# Editing an antibody Fv against a Methylomonas STAS protein

The starting antibody covered a surface of helices and adjoining loops, where hydrophobic side chains lay beside a polar patch of aspartate and serines. That surface belonged to the sulfate transporter/antisigma-factor antagonist STAS from Methylomonas, possibly a single domain of the full protein.

Target sequence: MSFETKIESGILYIKISGRFDFSLHKEFRDASNQFVPDIKKIEVDLSKTDYLDSSALGMLLILRDKAAGNKDAVVIKGATADVKKILQIANFDKLFTVS

Starting Fv: VH: EVQLQQSGPELEKPGASVKISCMASGYTFTRANMNWVKQSNGKSLEWIGNIYLDTGNTRYNQKFKDKATLTVDKSSSTAYMQLKSLTSEDSAVYYCARERLKPPFLGVLDYWGQGTSVTVSS VL: DIVMTQSPATLSVTPGDRVSLSCRASQSIGRFLHWYQQKSHESPRLLIKYGTESGIPSRFSGSGSGSDFTLSINSVEPEDVGVYYCQNGLGAVFTFGSGTKLEIK

Modelled complex:
Amino acid sequence: MSFETKIESGILYIKISGRFDFSLHKEFRDASNQFVPDIKKIEVDLSKTDYLDSSALGMLLILRDKAAGNKDAVVIKGATADVKKILQIANFDKLFTVS
Amino acid sequence: EVQLQQSGPELEKPGASVKISCMASGYTFTRANMNWVKQSNGKSLEWIGNIYLDTGNTRYNQKFKDKATLTVDKSSSTAYMQLKSLTSEDSAVYYCARERLKPPFLGVLDYWGQGTSVTVSS
Amino acid sequence: DIVMTQSPATLSVTPGDRVSLSCRASQSIGRFLHWYQQKSHESPRLLIKYGTESGIPSRFSGSGSGSDFTLSINSVEPEDVGVYYCQNGLGAVFTFGSGTKLEIK
Repeated sequence: MSFETKIESGILYIKISGRFDFSLHKEFRDASNQFVPDIKKIEVDLSKTDYLDSSALGMLLILRDKAAGNKDAVVIKGATADVKKILQIANFDKLFTVS
Repeated sequence: EVQLQQSGPELEKPGASVKISCMASGYTFTRANMNWVKQSNGKSLEWIGNIYLDTGNTRYNQKFKDKATLTVDKSSSTAYMQLKSLTSEDSAVYYCARERLKPPFLGVLDYWGQGTSVTVSS
Repeated sequence: DIVMTQSPATLSVTPGDRVSLSCRASQSIGRFLHWYQQKSHESPRLLIKYGTESGIPSRFSGSGSGSDFTLSINSVEPEDVGVYYCQNGLGAVFTFGSGTKLEIK
């Protein structure tokens, strides 16, 4: 399980490998606090995420709130079939850009 | 067969602490979350928190963060909830409830214990 | 926290009636809405998960997505007496509705 962040060209990149659950709440909070006015977009890469739970969905919603509800400011990408089903159940395609 | 067996009723004085147990059987204990729910006045349900049975990591409803402590003993397949600094407002029935760690069961409390009544006398 | 609002508080019916119980979430929860049945002197029991699956027994069914959900009982039987709760299963905090008490006249 790993949690990686970087900022490049006004984009905050977050990559989560393995389990995306409440054990990452401190790391996720710290990453979300890097979303300052100079950051125009956040990309959350779930391509190596093999599991997430209801708390992970809540953490993603907090990130959207920091972006003032702009669904184009937060992109969720690379979700596997199982993870994508969870995102669809949560209607996240209406709240985020999902690719 | 899945069973969640909770410890028996508690009668306590204000200011005391109580520790409720929930012993699990019939499934792989570490492959689920254990949730705790308070039922007040025989009706009102409030989620207290949960514990990841494989790691011991906890998640709390902020309302109960300073009231409840969740722990687990993997060797006995038992989850615990301790309530501290009891007041009459803590008088309720407390349930443990299983949440499976699979996508089609996330956030679903699929099996419940029989409940533990806690009465705080004044 | 997501507030779950159930209506009516009490529903008095005759066996064989078709009934509907309403649950509304204060914000969209997708299909992360689950229904529980609690009979007198028993713990809650999972009845329907994800808002739209058929229950057991099959006379119970759920509908809705987003913020407005309905539990339907096609033909009420005397054994259905109890309290029905909806639950939000999305996010960091799970929340419950106040329940609908189903009674037989």

Nothing was measured in a lab: the structures were predicted, and each effect was judged from the computed interface. H: and L: mark the binder's heavy and light chains, and residues without a prefix are the target's. Numbering runs sequentially along each chain, without an antibody scheme.

## 1. L:R31D

L:R31, in CDR-L1, rested against I89, and their backbones shared a hydrogen bond. The prediction was that aspartate rendered the binder less potent than the starting design. The complex could not be modelled reliably, but a shorter, oppositely charged side chain probably suited the hydrophobic I89 less than arginine's long aliphatic stem did.

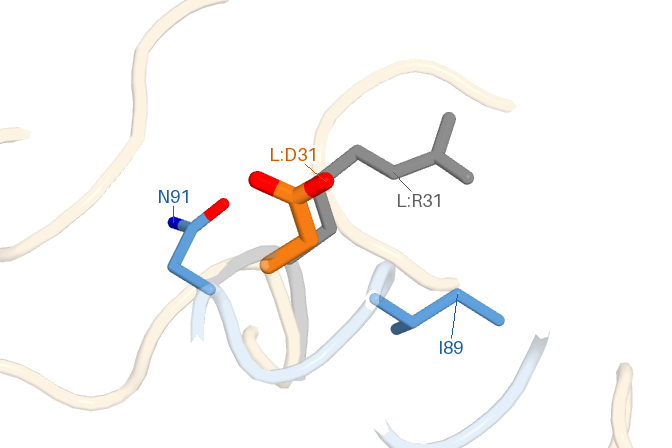
L:R31D near I89 and N91, with the old side chain gray, the new one orange and target residues blue. Each close-up shows one of several predicted models, with close polar atoms joined by dashes; the text goes by what most predictions agree on, which may be fewer bonds.

## 2. H:R59L

H:R59, in CDR-H2, lay against F22 and S55 and hydrogen-bonded to S54 and S55. The computed verdict on leucine: about no change in binding, so arginine stayed. Leucine retained only the F22 contact, while L:A92 gained one with S55, which may have helped offset the missing hydrogen bonds.

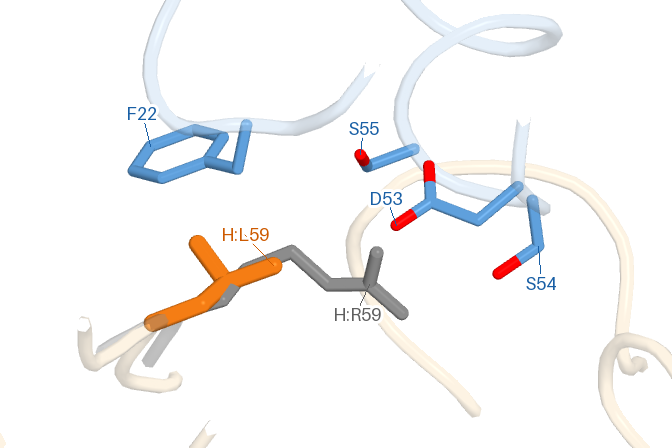
H:R59L beside F22, D53, S54 and S55.

## 3. L:G89A

L:G89, in CDR-L3, only grazed S54. With alanine, the binder's predicted hold was essentially unchanged, and the edit was left out. Alanine also just brushed S54, and L:F94 lost its contact with that serine. A methyl group seemed to fit without adding anything useful.

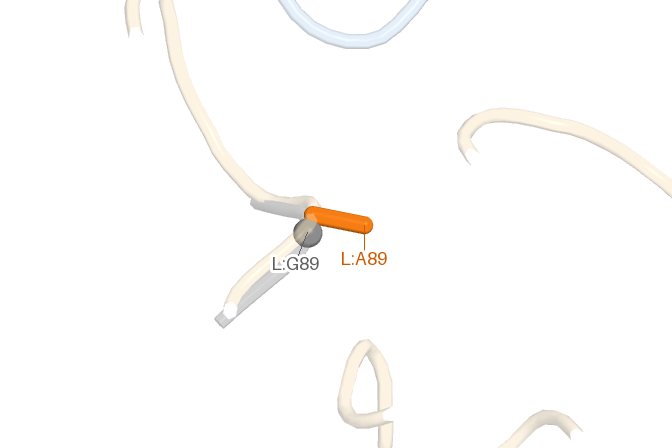
L:G89A, with no target residue near enough to be drawn.

## 4. H:K102W

H:K102, in CDR-H3, had no consistent contact with the target. Tryptophan was predicted to leave the binder about equally potent and was not kept. It only skimmed D50, suggesting that the large ring found little surface to bury against.

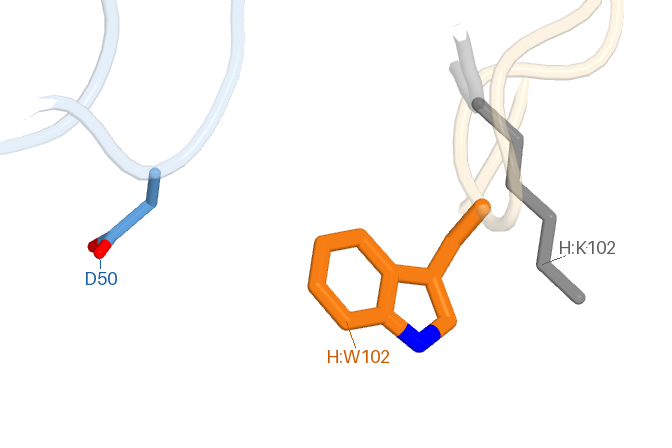
H:K102W near D50, with the old binder overlaid on the new pose.

## 5. L:G91V

L:G91, in CDR-L3, used its backbone to hydrogen-bond with S54, including the serine's own backbone. The prediction for valine: a worse binder. No dependable binding geometry emerged. Glycine permits close approaches and backbone angles that a branched residue resists, so valine may have disrupted this pairing.

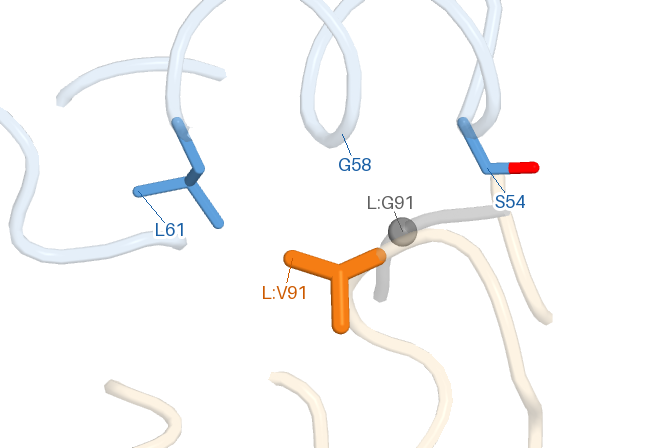
L:G91V with S54, G58 and L61.

## 6. L:G30L

L:G30, in CDR-L1, made only glancing contact with I89, A90 and N91. With leucine, the modelled hold tightened, and this variant became the working design.

Leucine nestled against the target's A90, F92 and L95, probably covering a hydrophobic patch that glycine could not reach. Other contacts shifted too. L:R31 traded its backbone-to-backbone bond for another hydrogen bond to the I89 backbone, L:F32 let go of I89, and L:A92 met F22.

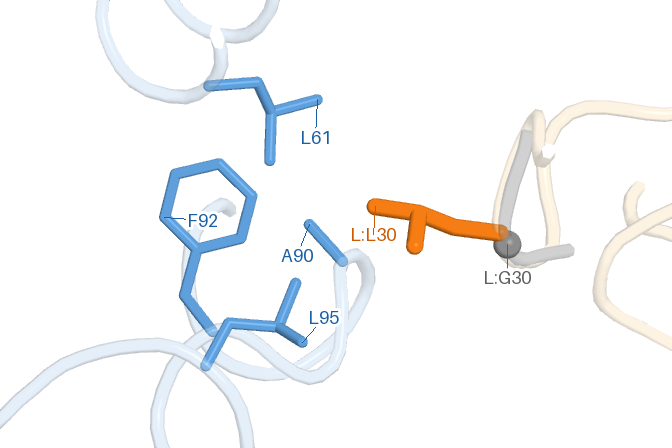
L:G30L among the target's L61, A90, F92 and L95, with the old binder overlaid on the new pose.

## 7. L:L90K

L:L90, in CDR-L3, sat against the helical residues L57 and L61. Lysine was predicted to render the binder far less potent than the working design. There was no trustworthy structure to inspect, but burying a charge between leucines would cost it its water and offer no partner in return.

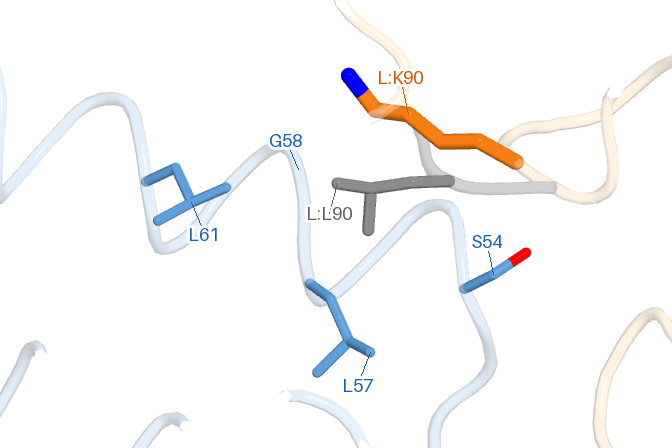
L:L90K facing S54, L57, G58 and L61.

## 8. H:L106Y

In the working design, H:L106 of CDR-H3 pressed against Y51, D53 and S54. The computed result for tyrosine: a far worse binder. Its placement on the target was too uncertain to give contacts. The longer, rigid ring may have been too bulky for this spot.

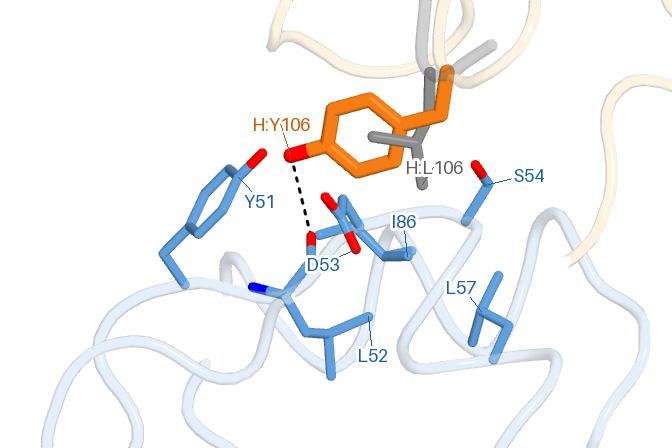
H:L106Y surrounded by Y51, L52, D53, S54, L57 and I86.

## 9. H:P104N

H:P104, in CDR-H3, lightly brushed I89. With asparagine, the predicted hold tightened greatly, and the edit joined L:G30L in the working design.

Asparagine still only grazed I89, and the sole gain was L:R31 settling against that residue. These contacts did not explain so large an effect. Releasing proline's backbone constraint might have let the loop sit better.

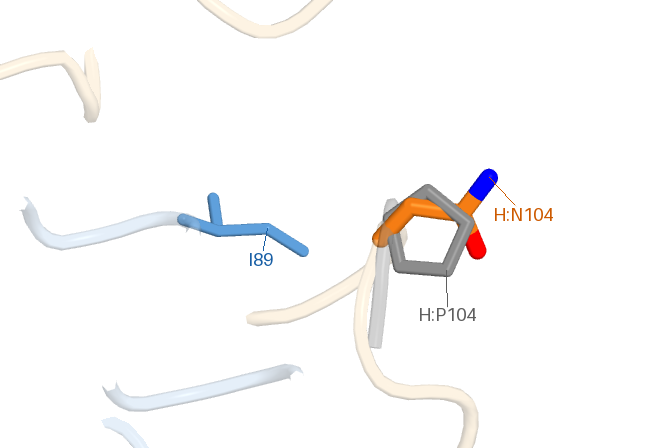
H:P104N next to I89.

## 10. L:L90M

L:L90 still leaned on L57 and L61. Methionine was expected to make the binder less potent than the working design, so leucine remained. Methionine reached the same partners, so the contacts alone gave no explanation. Taken with the lysine variant, this suggested that the site preferred a compact, branched hydrophobe to a long, flexible chain.

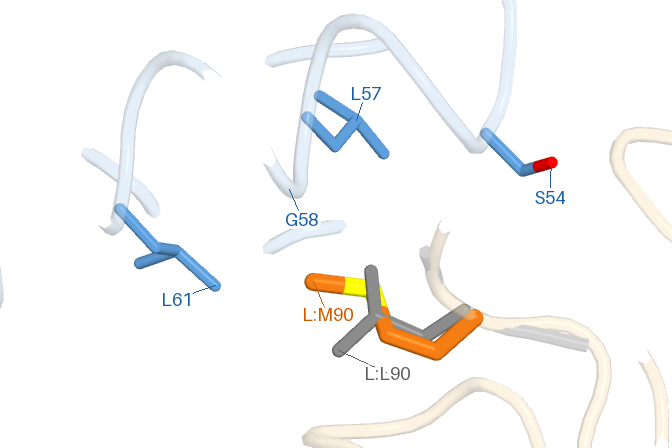
L:L90M facing S54, L57, G58 and L61.

## 11. L:G55V

L:G55, in CDR-L2, made no lasting contact with the target. The modelled outcome for valine: essentially no change in binding, and it was not carried forward. Valine found no partner either, as one would expect outside the interface.

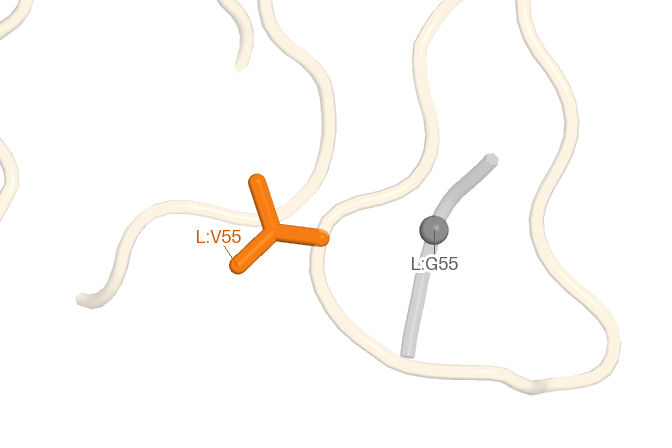
L:G55V, with the old binder overlaid on the new pose and no target residue close enough to show.

## 12. L:G89N

L:G89 remained at the fringe of S54. With asparagine, the computed hold loosened sharply.

Asparagine hydrogen-bonded to S54 through both backbone and side chain. However, H:R59 lost its hydrogen bond to S54, L:G91 lost its backbone pairing with it, and L:R31 no longer lay against I89. Since alanine had been tolerated, the larger polar group probably made its bonds by disturbing a more valuable network.

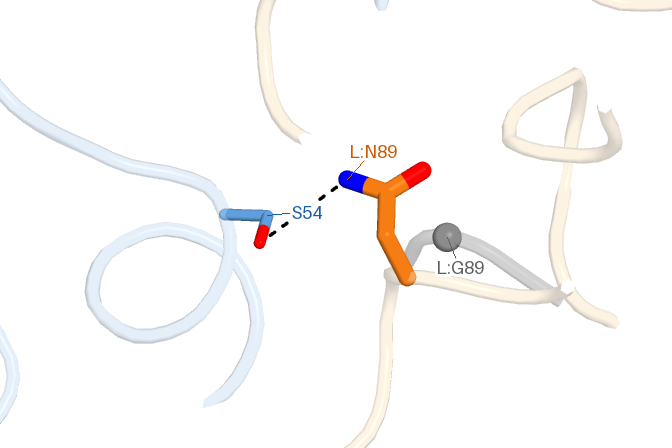
L:G89N beside S54.

## 13. H:L106V + L:A92F

H:L106 now contacted D53, L57 and I86, while L:A92, in CDR-L3, touched F22. Together, the edits were predicted to render the binder more potent, and both entered the working design.

Valine lay against D53, S54 and I86, apparently fitting where tyrosine had not. The phenylalanine spread across F22, H25, S55, M59 and I62, and the H:K102 backbone gained a hydrogen bond to Y51. Covering that largely hydrophobic surface with a ring was a plausible benefit, but neither edit was tested alone, so the credit belonged to the pair.

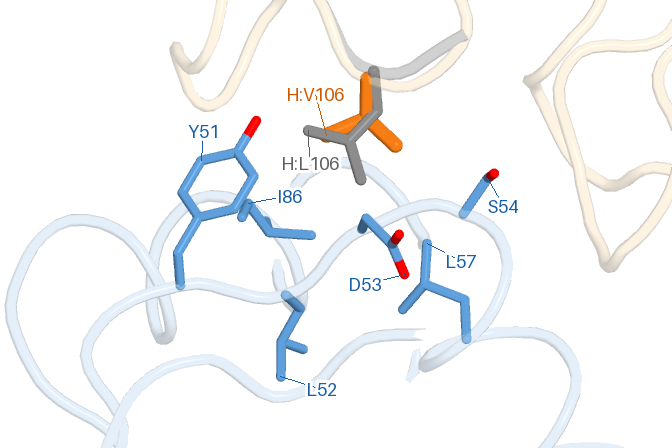
H:L106V surrounded by Y51, L52, D53, S54, L57 and I86.

## 14. H:P103Y

H:P103, in CDR-H3, rested on the helix bearing D82, K85 and I86. The prediction for tyrosine: no real change in binding, so proline stayed. Tyrosine kept those partners and added I89, but the H:K102 bond to Y51 and the L:L30 contact with the target's F92 disappeared. Gains and losses may have cancelled.

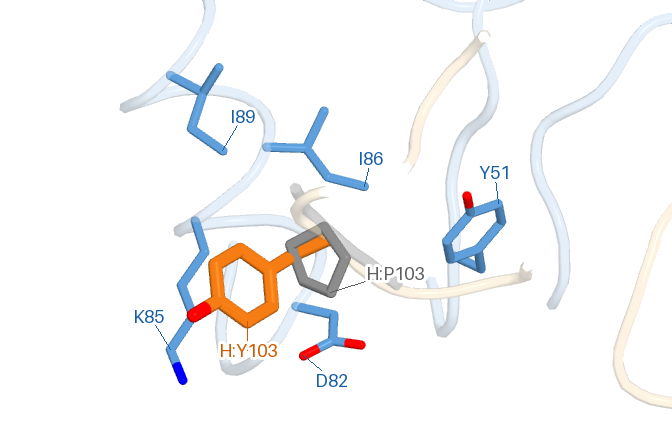
H:P103Y with Y51, D82, K85, I86 and I89.

## 15. H:N33Y + H:P103Q

H:N33, in CDR-H1, hydrogen-bonded to R19, and H:P103 contacted D82, K85 and I86. With both edits, the predicted hold was about the same, and neither was kept.

Tyrosine hydrogen-bonded to D21 and leaned on Y51. Glutamine reached Y51, L52, D82, V83 and I86 and bonded to the L52 backbone, while L:F32 picked up I86. The same H:K102 and L:L30 contacts were lost as with H:P103Y. The interface seemed to have rearranged without net benefit, though the edits could also have masked each other.

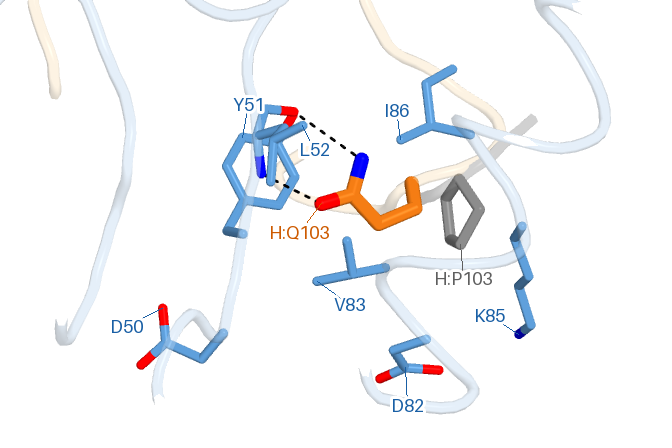
H:P103Q among D50, Y51, L52, D82, V83, K85 and I86.

## The resulting design

The best design was variant 13, carrying L:G30L + H:P104N + H:L106V + L:A92F. It was predicted to bind far better than the start, with a confidently modelled interface.

Final Fv: VH: EVQLQQSGPELEKPGASVKISCMASGYTFTRANMNWVKQSNGKSLEWIGNIYLDTGNTRYNQKFKDKATLTVDKSSSTAYMQLKSLTSEDSAVYYCARERLKPNFVGVLDYWGQGTSVTVSS VL: DIVMTQSPATLSVTPGDRVSLSCRASQSILRFLHWYQQKSHESPRLLIKYGTESGIPSRFSGSGSGSDFTLSINSVEPEDVGVYYCQNGLGFVFTFGSGTKLEIK

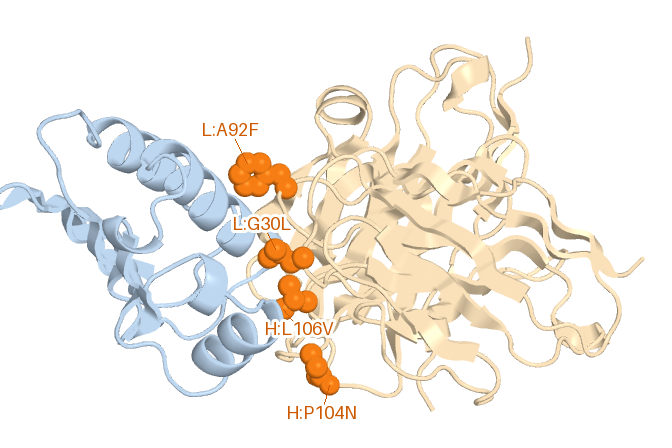
The whole final complex, with the target pale blue, the binder pale orange and side chains that differ from the start as orange spheres.

## What this target wants from a binder

The predictions favored well-fitted hydrophobic side chains around an intact polar center. That center was D53, S54 and S55, held by the L:G91 backbone and by H:R59, although leucine could replace the arginine with little effect. Around it, they favored leucine at L:30 for the target's F92 and L95, and leucine at L:90 for L57 and L61. They also favored, as a pair, a compact valine at H:106 and an aromatic ring at L:92 over F22, M59 and I62. Near I89, arginine was preferred to aspartate at L:31, and asparagine strongly to proline at H:104.

They disfavored lysine or methionine at L:90, tyrosine at H:106, and crowding S54 with valine at L:91 or asparagine at L:89. Larger side chains at H:102, H:103 and L:55 brought no predicted benefit, and new contacts always had to be weighed against those they displaced.